# Edits to an antibody Fv against signal peptidase I

The target was signal peptidase I from Geoalkalibacter subterraneus, or possibly one domain of it. Enzymes of this family remove signal peptides from exported proteins.

Target sequence: MPYTLFVIDKKDTSVALGDFVAFYADERTRPWFEPGTLMIKEVRATAGDRIRIEKGQMFINDAEVDYGRIDPEVVSKIEEKKKVTPSFDREMVLEEMRFWVMGNQPRTFDSRYWGPISSEQIVGQAYPLF

Starting Fv: VH: DVQLQESGPSLVKPSQTLSLTCSVTGDSITRNAWSWIRKFPGNRLEYMGYVTYKGRTRYNPSLKSRISITRDTSKNQYYLDLNSVTTEDTATYYCANFGLQYWGQGTLVTVSA VL: DIVLTQSPATLSVTPGNSVSLSCRASQSVDGPRHWYQQKSHESPRLLIKYVAVRESGIPSRFRGRGRGTRFRLSINSVETEDFGMYFCQQSEDLLKTFGGGTKLEIK

Here is the predicted structure of the unmutated complex.
């Protein structure tokens, strides 16, 4: 089940696929989170990985991912706040120093909606306690 | 906790290569990415480029192919080479981590005949 | 390429007065945005990270705000230790860019 408590190793920002990372949000999380808000999420893609979102389903290297759907309730909330219908369809290959981060819940506000984070945003690796 | 220190010559002649060393203490250079920045007379800052965790580099296009950033993980050092310098390359040179939170003290390099 | 334009270039102020420094981007910036201070003979010092978050040890008289193409640094009740250069910086691209700087000097 989801982890609720983490220890952050601030000395280690060289993260890998599957690691949890603590990072500062940037402008892309407005208005729900202010830039500089500390978040923890799992690294689901790193440099060289192909990200494709098509008809609301995300693929990494052509494989479907757990919790990879664009959630209709999250879309509805974005429409309400921004007064536009957003599109999240995209295809890209992650460049070095970019990380695709995701939660483990269908409605997690993560890279599906605001794209990858930069390595500079990473505070450190996060280790779940339980 | 992380400390960076630049070293190298303070005077370089035009057309020569400017070579600087950044010594890092308090962390392994393989655990971060590292930057070079310079400040010109007149207080303009220029981001020059970086070297990553895995030793890959990316450079400011304004420096074209004149710049090289390398590292030696056994010495915990990374380096700047700037080829074919002119008086326009006179600046204070800084090393810093990728996020620009930790900076060296800076070293003034004058390019003069 | 994102260009950051700072204004004013020089700001003369009597200690105790408040000032506001401006930074304008040539296009909207969604990535990280920061402010640096550099006093004479010192290295740049991170003041404000992520638009509005003060770095540890930075006095509360320093405040940041902004979004889109514009962001600002306010200094309430300038103290003599605050004089020096101020630079905005953005990291939407992995190659970072700085503004041209604002010199804060005593009037």
């Amino acid at each position: 089940m989801p982890y609720t408590l983490f220890v952050i190793d601030k000395k280690d920002t060289s993260v890998a696929l599957g690691d949890f990372v603590a990072f500062y949000a940037d402008e892309r999380t407005r208005p729900w989170f202010e830039p500089g808000t500390l978040m923890i999420k799992e690294v689901r893609a790193t440099a060289g990985d192909r990200i494709r979102i098509e008809k609301g389903q995300m693929f990494i290297n052509d494989a479907e991912v757990d919790y990879g759907r664009i959630d209709p309730e999250v879309v509805s909330k974005i429409e309400e706040k921004k007064k536009v219908t957003p599109s999240f369809d995209r295809e890209m290959v992650l460049e070095e120093m970019r990380f695709w981060v995701m939660g483990n819940q269908p409605r997690t506000f993560d890279s599906r909606y605001w794209g990858p984070i930069s390595s500079e945003q990473i505070v450190g690796q996060a280790y779940p306690l339980f | 906790d992380v400390q960076l220190q630049e070293s190298g010559p303070s005077l370089v002649k035009p057309s020569q290569t400017l070579s600087l060393t950044c010594s890092v203490t308090g962390d392994s250079i393989t655990r971060n990415a590292w930057s070079w920045i310079r400040k010109f007379p007149g207080n303009r800052l220029e981001y020059m480029g970086y070297v990553t965790y895995k030793g890959r580099t990316r450079y400011n296009p304004s420096l074209k192919s004149r710049i090289s950033i390398t590292r030696d993980t056994s010495k915990n050092q990374y380096y700047l080479d700037l080829n074919s310098v002119t008086t326009e390359d006179t600046a204070t040179y800084y090393c810093a981590n990728f996020g620009l939170q930790y900076w060296g003290q800076g070293t003034l390099v004058t390019v003069s005949a | 390429d994102i260009v950051l334009t700072q204004s004013p270039a020089t700001l003369s102020v009597t200690p105790g007065n408040s000032v506001s420094l401006s930074c304008r981007a040539s296009q909207s910036v969604d990535g990280p945005r920061h402010w640096y201070q550099q006093k004479s003979h010192e290295s740049p010092r991170l003041l404000i990270k992520y638009v509005a978050v003060r770095e540890s040890g930075i006095p509360s008289r320093f405040r940041g705000r902004g979004r889109g193409t514009r962001f600002r640094l306010s200094i309430n009740s300038v103290e003599t230790e605050d004089f020096g250069m101020y630079f905005c910086q953005q990291s939407e691209d992995l190659l970072k860019t700085f503004g041209g700087g604002t010199k804060l000097e005593i009037k």

The site included a loop from Glu95 to Arg98, a stretch from Ser118 to Gln121, and a flank between Tyr24 and Gly36. Target residues appear without a prefix, while H: and L: mark the binder's heavy and light chains, each numbered sequentially. All structures and binding effects were computed, and none should be taken as an experimental finding. Each trial was compared with the template, the best design up to that point.

## Trial 1: H:T52S

H:Thr52, in CDR-H2, hydrogen-bonded to Glu96 and rested against it and Met97. The edit was predicted to be favorable and entered the template. Serine kept the bond but shed the packing. The contacts did not explain the gain, though losing a methyl group may have eased crowding.

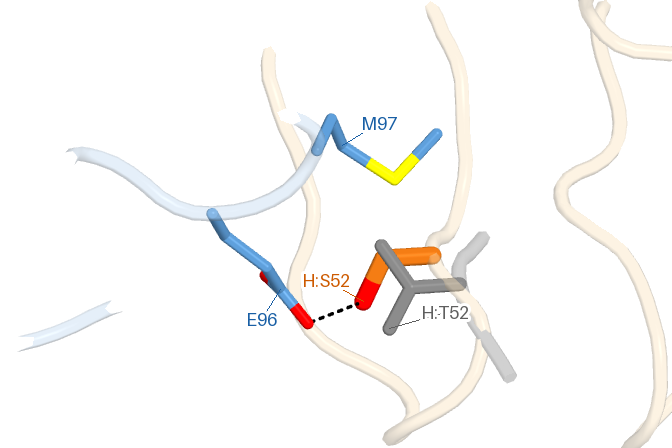
H:T52S beside Glu96 and Met97, with the old side chain gray, the new one orange and target residues blue. Here and below, any dashes link polar atoms that lie close in one sampled model; a bond that most other predictions lack is treated as absent in the text.

## Trial 2: H:R56Y, H:R58Y, L:Y50I, L:L94R

H:Arg56 touched Glu96, H:Arg58 paired with Glu95, L:Tyr50 covered Tyr24, Pro35, Gly36 and Gln121, and L:Leu94 lay along the Glu95 loop. When the edits were modeled, the complex was destabilized, and they were dropped. The Glu95 salt bridge vanished, isoleucine missed Pro35 and Gly36, and L:Arg94 only grazed Glu95. Any of these losses could have contributed.

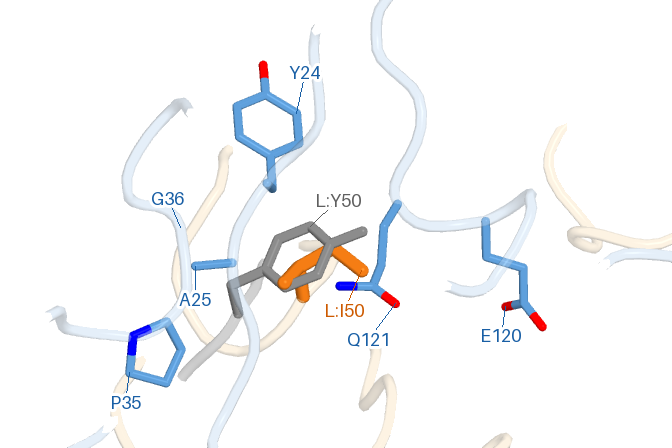
L:Y50I among Tyr24, Pro35, Gly36 and Gln121.

## Trial 3: H:S52W

Tryptophan replaced the serine bonded to Glu96. With this edit, the binder was expected to bind far less tightly, so serine stayed. The indole touched Ala47, Glu96 and Met97, but the hydrogen bond disappeared and other contacts rearranged, suggesting that a small hydroxyl suited this spot better than bulk.

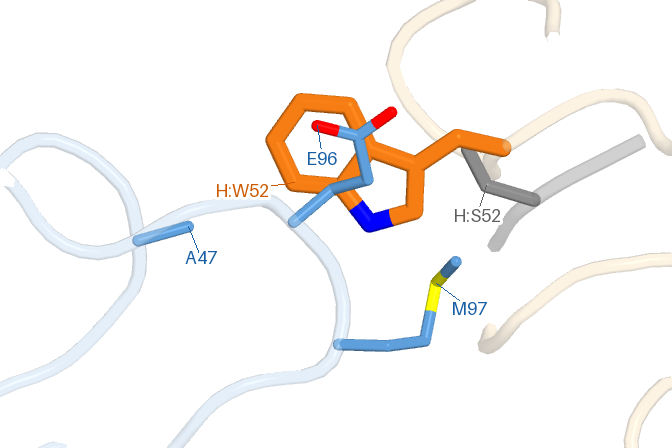
H:S52W with Ala47, Glu96 and Met97.

## Trial 4: H:K54R

H:Lys54, in CDR-H2, scarcely reached Glu96. In a word, the prediction was neutral, and the template kept lysine. Arginine carried the same charge and remained just as peripheral, which probably explained the tie.

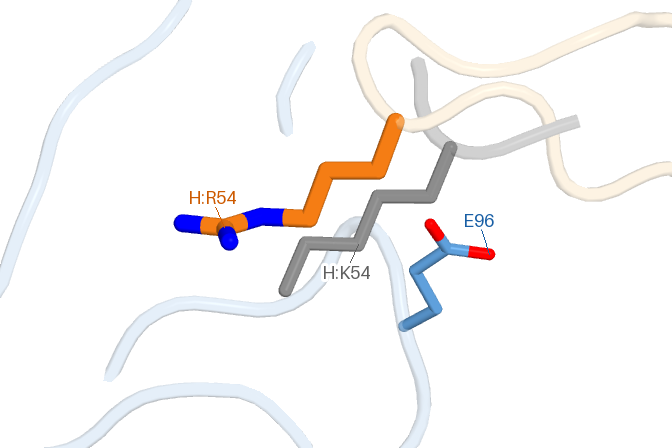
H:K54R near Glu96.

## Trial 5: L:D30E

L:Asp30, in CDR-L1, leaned on Arg28 and shared a backbone hydrogen bond with Glu27. The edit seemed to leave predicted affinity intact and was not adopted. Glutamate added some packing against Glu27 but preserved the charge and the backbone bond, so side-chain length apparently mattered little.

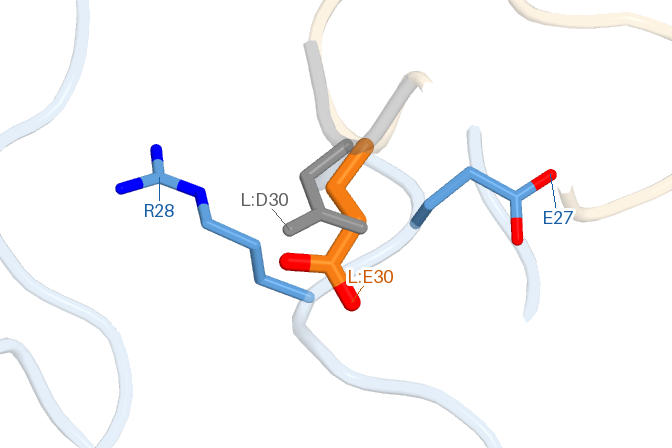
L:D30E beside Glu27 and Arg28.

## Trial 6: H:A33G, H:Y53N, L:D30E, L:L94N

H:Ala33 and H:Tyr53 touched Met97, L:Asp30 met Glu27 and Arg28, and L:Leu94 of CDR-L3 lay against Glu95, Met97 and Arg98. Computed affinity increased relative to the template, and all four edits were carried forward.

L:Asn94 hydrogen-bonded to Glu95, Arg98 and the Glu96 backbone, while H:Tyr50 gained a bond to Glu95. The smaller heavy-chain residues drew back from Met97, which H:Ser52 now touched, and L:Glu30 kept the aspartate's contacts. An amide, able to donate and accept hydrogen bonds, plausibly suited this charged loop better than leucine, although its contribution was not isolated.

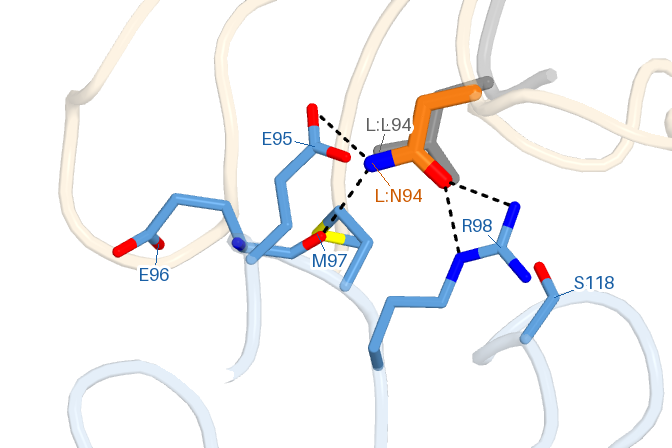
L:L94N along Glu95, Glu96, Met97 and Arg98.

## Trial 7: H:R31K, H:S52D, L:P32L, L:V53L

In this template, H:Arg31 paired with Asp12, H:Ser52 bonded to Glu96, L:Pro32 fitted against Asp26, Glu120 and Gln121, and L:Val53 touched Gly36. The set was predicted to be unfavorable and was discarded. Although L:Leu53 reached Tyr24, the salt bridge and serine's bond were lost, and L:Leu32 retained only Gln121. Placing aspartate beside Glu96 may also have introduced repulsion.

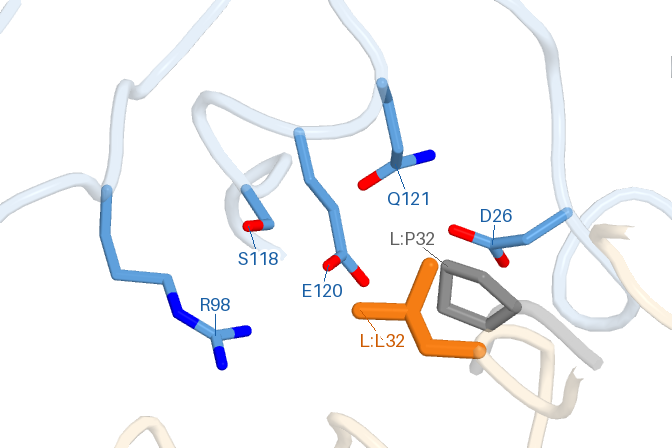
L:P32L with Asp26, Glu120 and Gln121.

## Trial 8: L:V29E, L:E30D, L:P32A, L:N94L

L:Val29 brushed Glu27, L:Glu30 bonded to its backbone, L:Pro32 spanned Asp26, Glu120 and Gln121, and L:Asn94 held the Glu95 loop. When these edits were modeled, the complex was greatly destabilized, and the template stood. Leucine could not replace the amide's bonds, alanine made little contact, and L:His34 released Glu120. Weakening several parts of the site together probably accounted for the large effect.

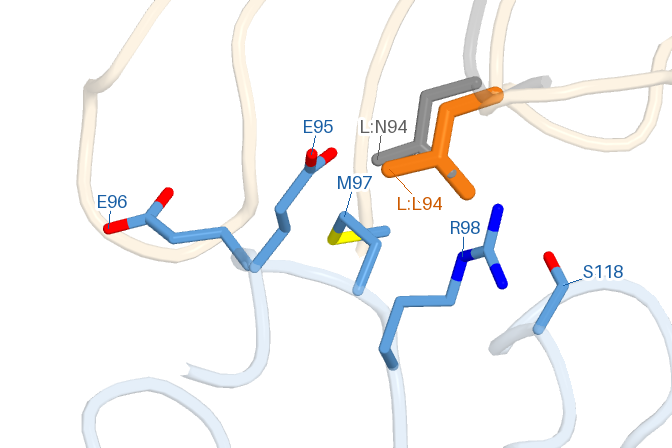
L:N94L beside Glu95, Glu96, Met97 and Arg98.

## Trial 9: H:N32L, H:R58N, L:H34Y

H:Asn32 skimmed Thr13 and Met97, H:Arg58 formed a salt bridge with Glu95, and L:His34 bonded to Glu120. With these edits, the binder was expected to bind much less tightly, and none was kept. Tyrosine still bonded to Glu120, but Glu95 lost both its salt bridge and its bond from H:Tyr50. The missing charge or the larger ring may have been responsible.

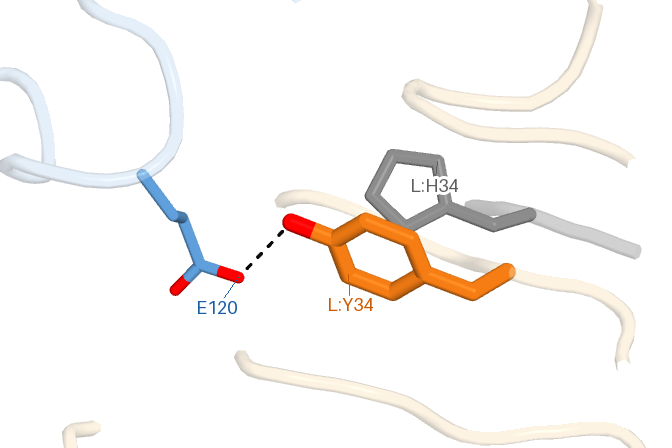
L:H34Y next to Glu120.

## Trial 10: H:F98V, L:V53I, L:S91T

H:Phe98, in CDR-H3, lay against Met97 and Glu120, L:Val53 touched Gly36, and L:Ser91 bonded to Glu120. In short, the prediction was far worse, and the template was retained. No reliable binding arrangement emerged, so new contacts could not be assigned. Removing a central aromatic ring was one possible cause.

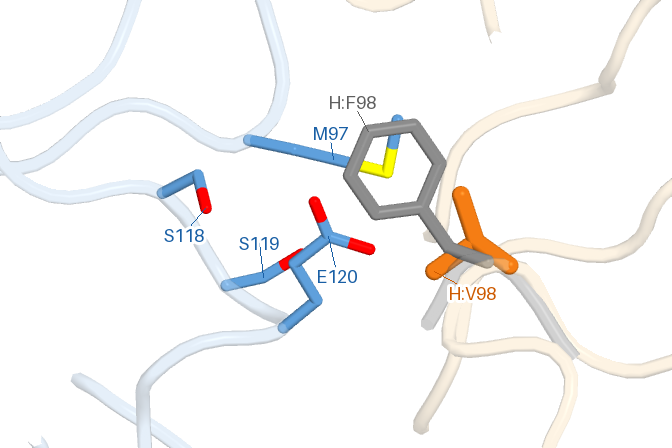
H:F98V with Met97, Ser118, Ser119 and Glu120.

## Trial 11: H:G99H

H:Gly99, in CDR-H3, made only glancing contact with Glu120. The edit seemed to diminish predicted affinity sharply, so glycine remained. Histidine met Glu120 and bonded to the Ser119 backbone, gains that did not explain the result. The loop may have needed glycine's small size or backbone freedom.

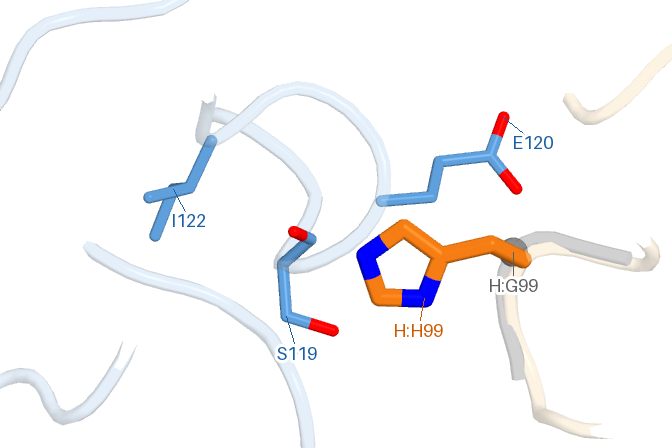
H:G99H near Ser119, Glu120 and Ile122.

## Trial 12: H:K54R, L:R33F, L:E92T

H:Lys54 hovered near Glu96, L:Arg33 paired with Glu27, and the L:Glu92 backbone bonded to Arg98. Against the template, modeled affinity increased, and all three edits were adopted.

H:Arg54 now formed a salt bridge with Glu96 and touched Ala47. L:Phe33 had no lasting target contact, but framework residue L:Phe71 settled against Glu27, and L:Thr92 preserved the backbone bond. Since H:K54R alone had been neutral, the gain probably depended on its companions or on the changed template.

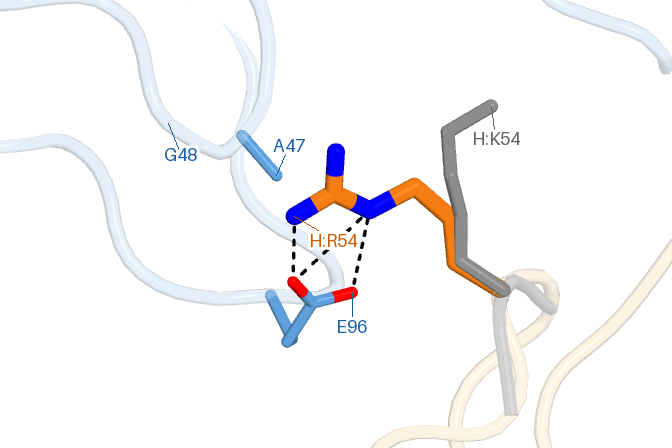
H:K54R with Ala47, Gly48 and Glu96.

## Trial 13: L:G31E

L:Gly31, in CDR-L1, lay just within reach of Asp26 and Glu27. The edit was computed to be unfavorable and was set aside. Glutamate formed a salt bridge with Arg98, but H:Tyr50 lost Glu95 and Met97. The new pair apparently came at the expense of the heavy chain's fit.

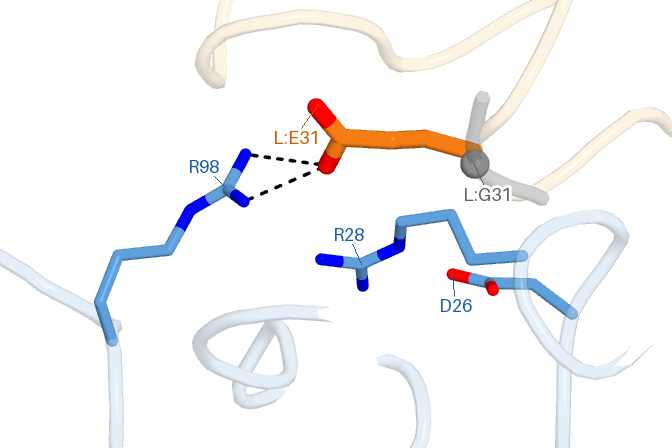
L:G31E among Asp26, Arg28 and Arg98.

## Trial 14: H:G99D, L:P32R, L:V53A

H:Gly99 bordered Glu120, L:Pro32 sat against Asp26, Glu120 and Gln121, and L:Val53 grazed Pro35 and Gly36. When the edits were modeled, the complex was strongly destabilized, and they were rejected. L:Arg32 paired with Asp26 but approached Arg28 and Arg98, while H:Asp99 pressed against Glu120. Like charges at both places probably outweighed the new salt bridge.

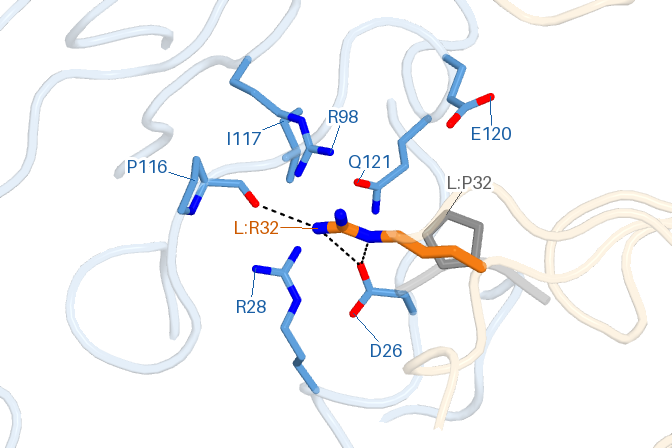
L:P32R with Asp26, Arg28, Arg98 and Pro116.

## Trial 15: H:R31H

H:Arg31, in CDR-H1, by now only brushed Thr13 and Ser14. With histidine, the binder was expected to bind about as tightly, and the template was unchanged. The ring made faint contact with Thr13, consistent with a position that contributed little.

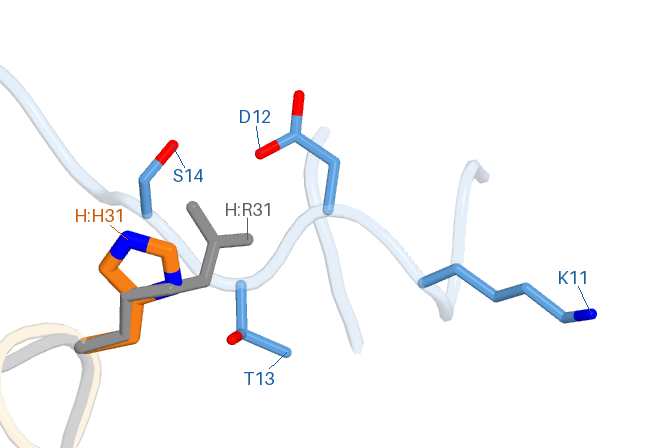
H:R31H near Asp12, Thr13 and Ser14.

## Trial 16: H:G33Q, H:F98Y, L:S91N, L:D93M

H:Gly33 lay near Met97, H:Phe98 rested on it, L:Ser91 bonded to Glu120, and L:Asp93 sat close to the like-charged Glu95. Put briefly, the computed outcome was much worse, and nothing was carried forward. The like-charge pairing disappeared and L:Asn91 bonded to Ser118 and Glu120, but H:Tyr50 and H:Ser52 lost their bonds to Glu95 and Glu96. Glutamine and tyrosine, both against Met97, may have crowded the loop.

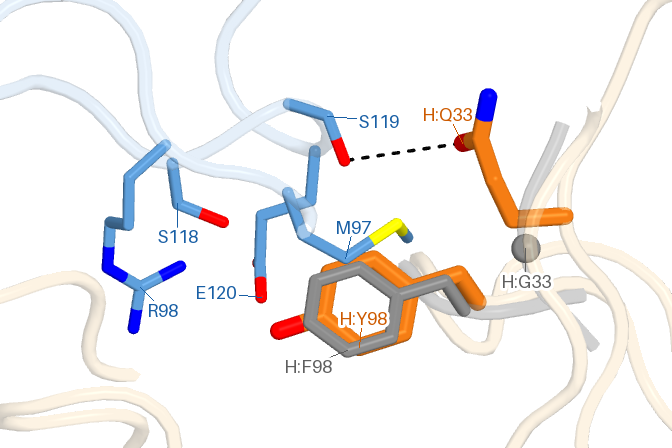
H:F98Y and H:G33Q with Met97, Arg98 and Glu120.

## Trial 17: H:Y50S, H:N53T, L:E30D

H:Tyr50 bonded to Glu95 and touched Met97, H:Asn53 skimmed Met97, and L:Glu30 engaged Arg28. Predicted affinity decreased relative to the template, which was kept. H:Ser50 still touched Met97 but lacked the Glu95 bond, H:Thr53 met Ser14, and L:Asp30 bonded to the Glu27 backbone. Serine's shorter reach was a plausible cause, though it was not tested alone.

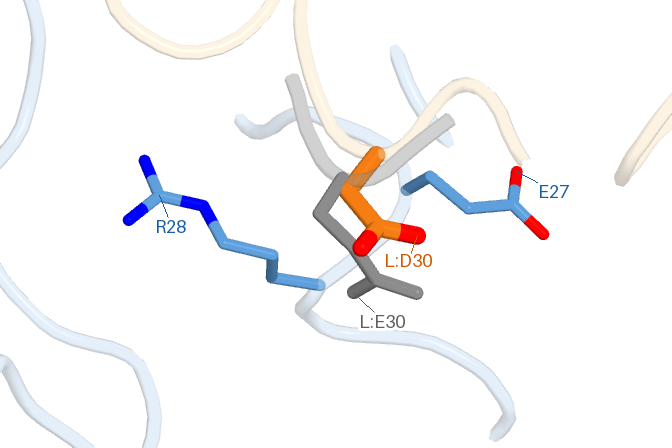
L:E30D beside Glu27 and Arg28.

## The resulting design

The best design was the template from trial 12, predicted to bind far better than the starting Fv, with a confidently modeled interface. It carried H:A33G, H:T52S, H:Y53N, H:K54R, L:D30E, L:R33F, L:E92T and L:L94N.

Final Fv: VH: DVQLQESGPSLVKPSQTLSLTCSVTGDSITRNGWSWIRKFPGNRLEYMGYVSNRGRTRYNPSLKSRISITRDTSKNQYYLDLNSVTTEDTATYYCANFGLQYWGQGTLVTVSA VL: DIVLTQSPATLSVTPGNSVSLSCRASQSVEGPFHWYQQKSHESPRLLIKYVAVRESGIPSRFRGRGRGTRFRLSINSVETEDFGMYFCQQSTDNLKTFGGGTKLEIK

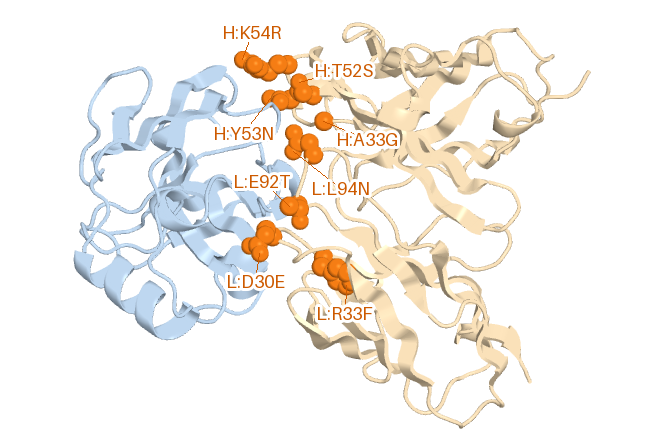
The whole final complex, with the target pale blue, the binder pale orange and side chains that differ from the start as orange spheres.

## What the predictions favored

At Glu95 and Glu96, the predictions favored positive charge and well-placed hydrogen bonds: arginines at H:54, H:56 and H:58, a far-reaching hydroxyl at H:Tyr50, a small one at H:Ser52, and an amide at L:Asn94 that also engaged Arg98. Met97 was met by the rings of H:Tyr50 and H:Phe98. Glu120 had polar partners in L:His34, L:Ser91 and L:Lys96, with compact L:Pro32 alongside, while the broad ring of L:Tyr50 covered the Tyr24 flank.

Single edits argued against bulk at H:52 and H:99 and against glutamate in place of L:Gly31. Grouped edits suggested, less certainly, avoiding acids beside Glu96 or Glu120, arginine near Arg28 and Arg98, and the removal of Glu95's partners. An added contact seldom helped in these models when it disturbed the hydrogen bonds already holding the acidic loop.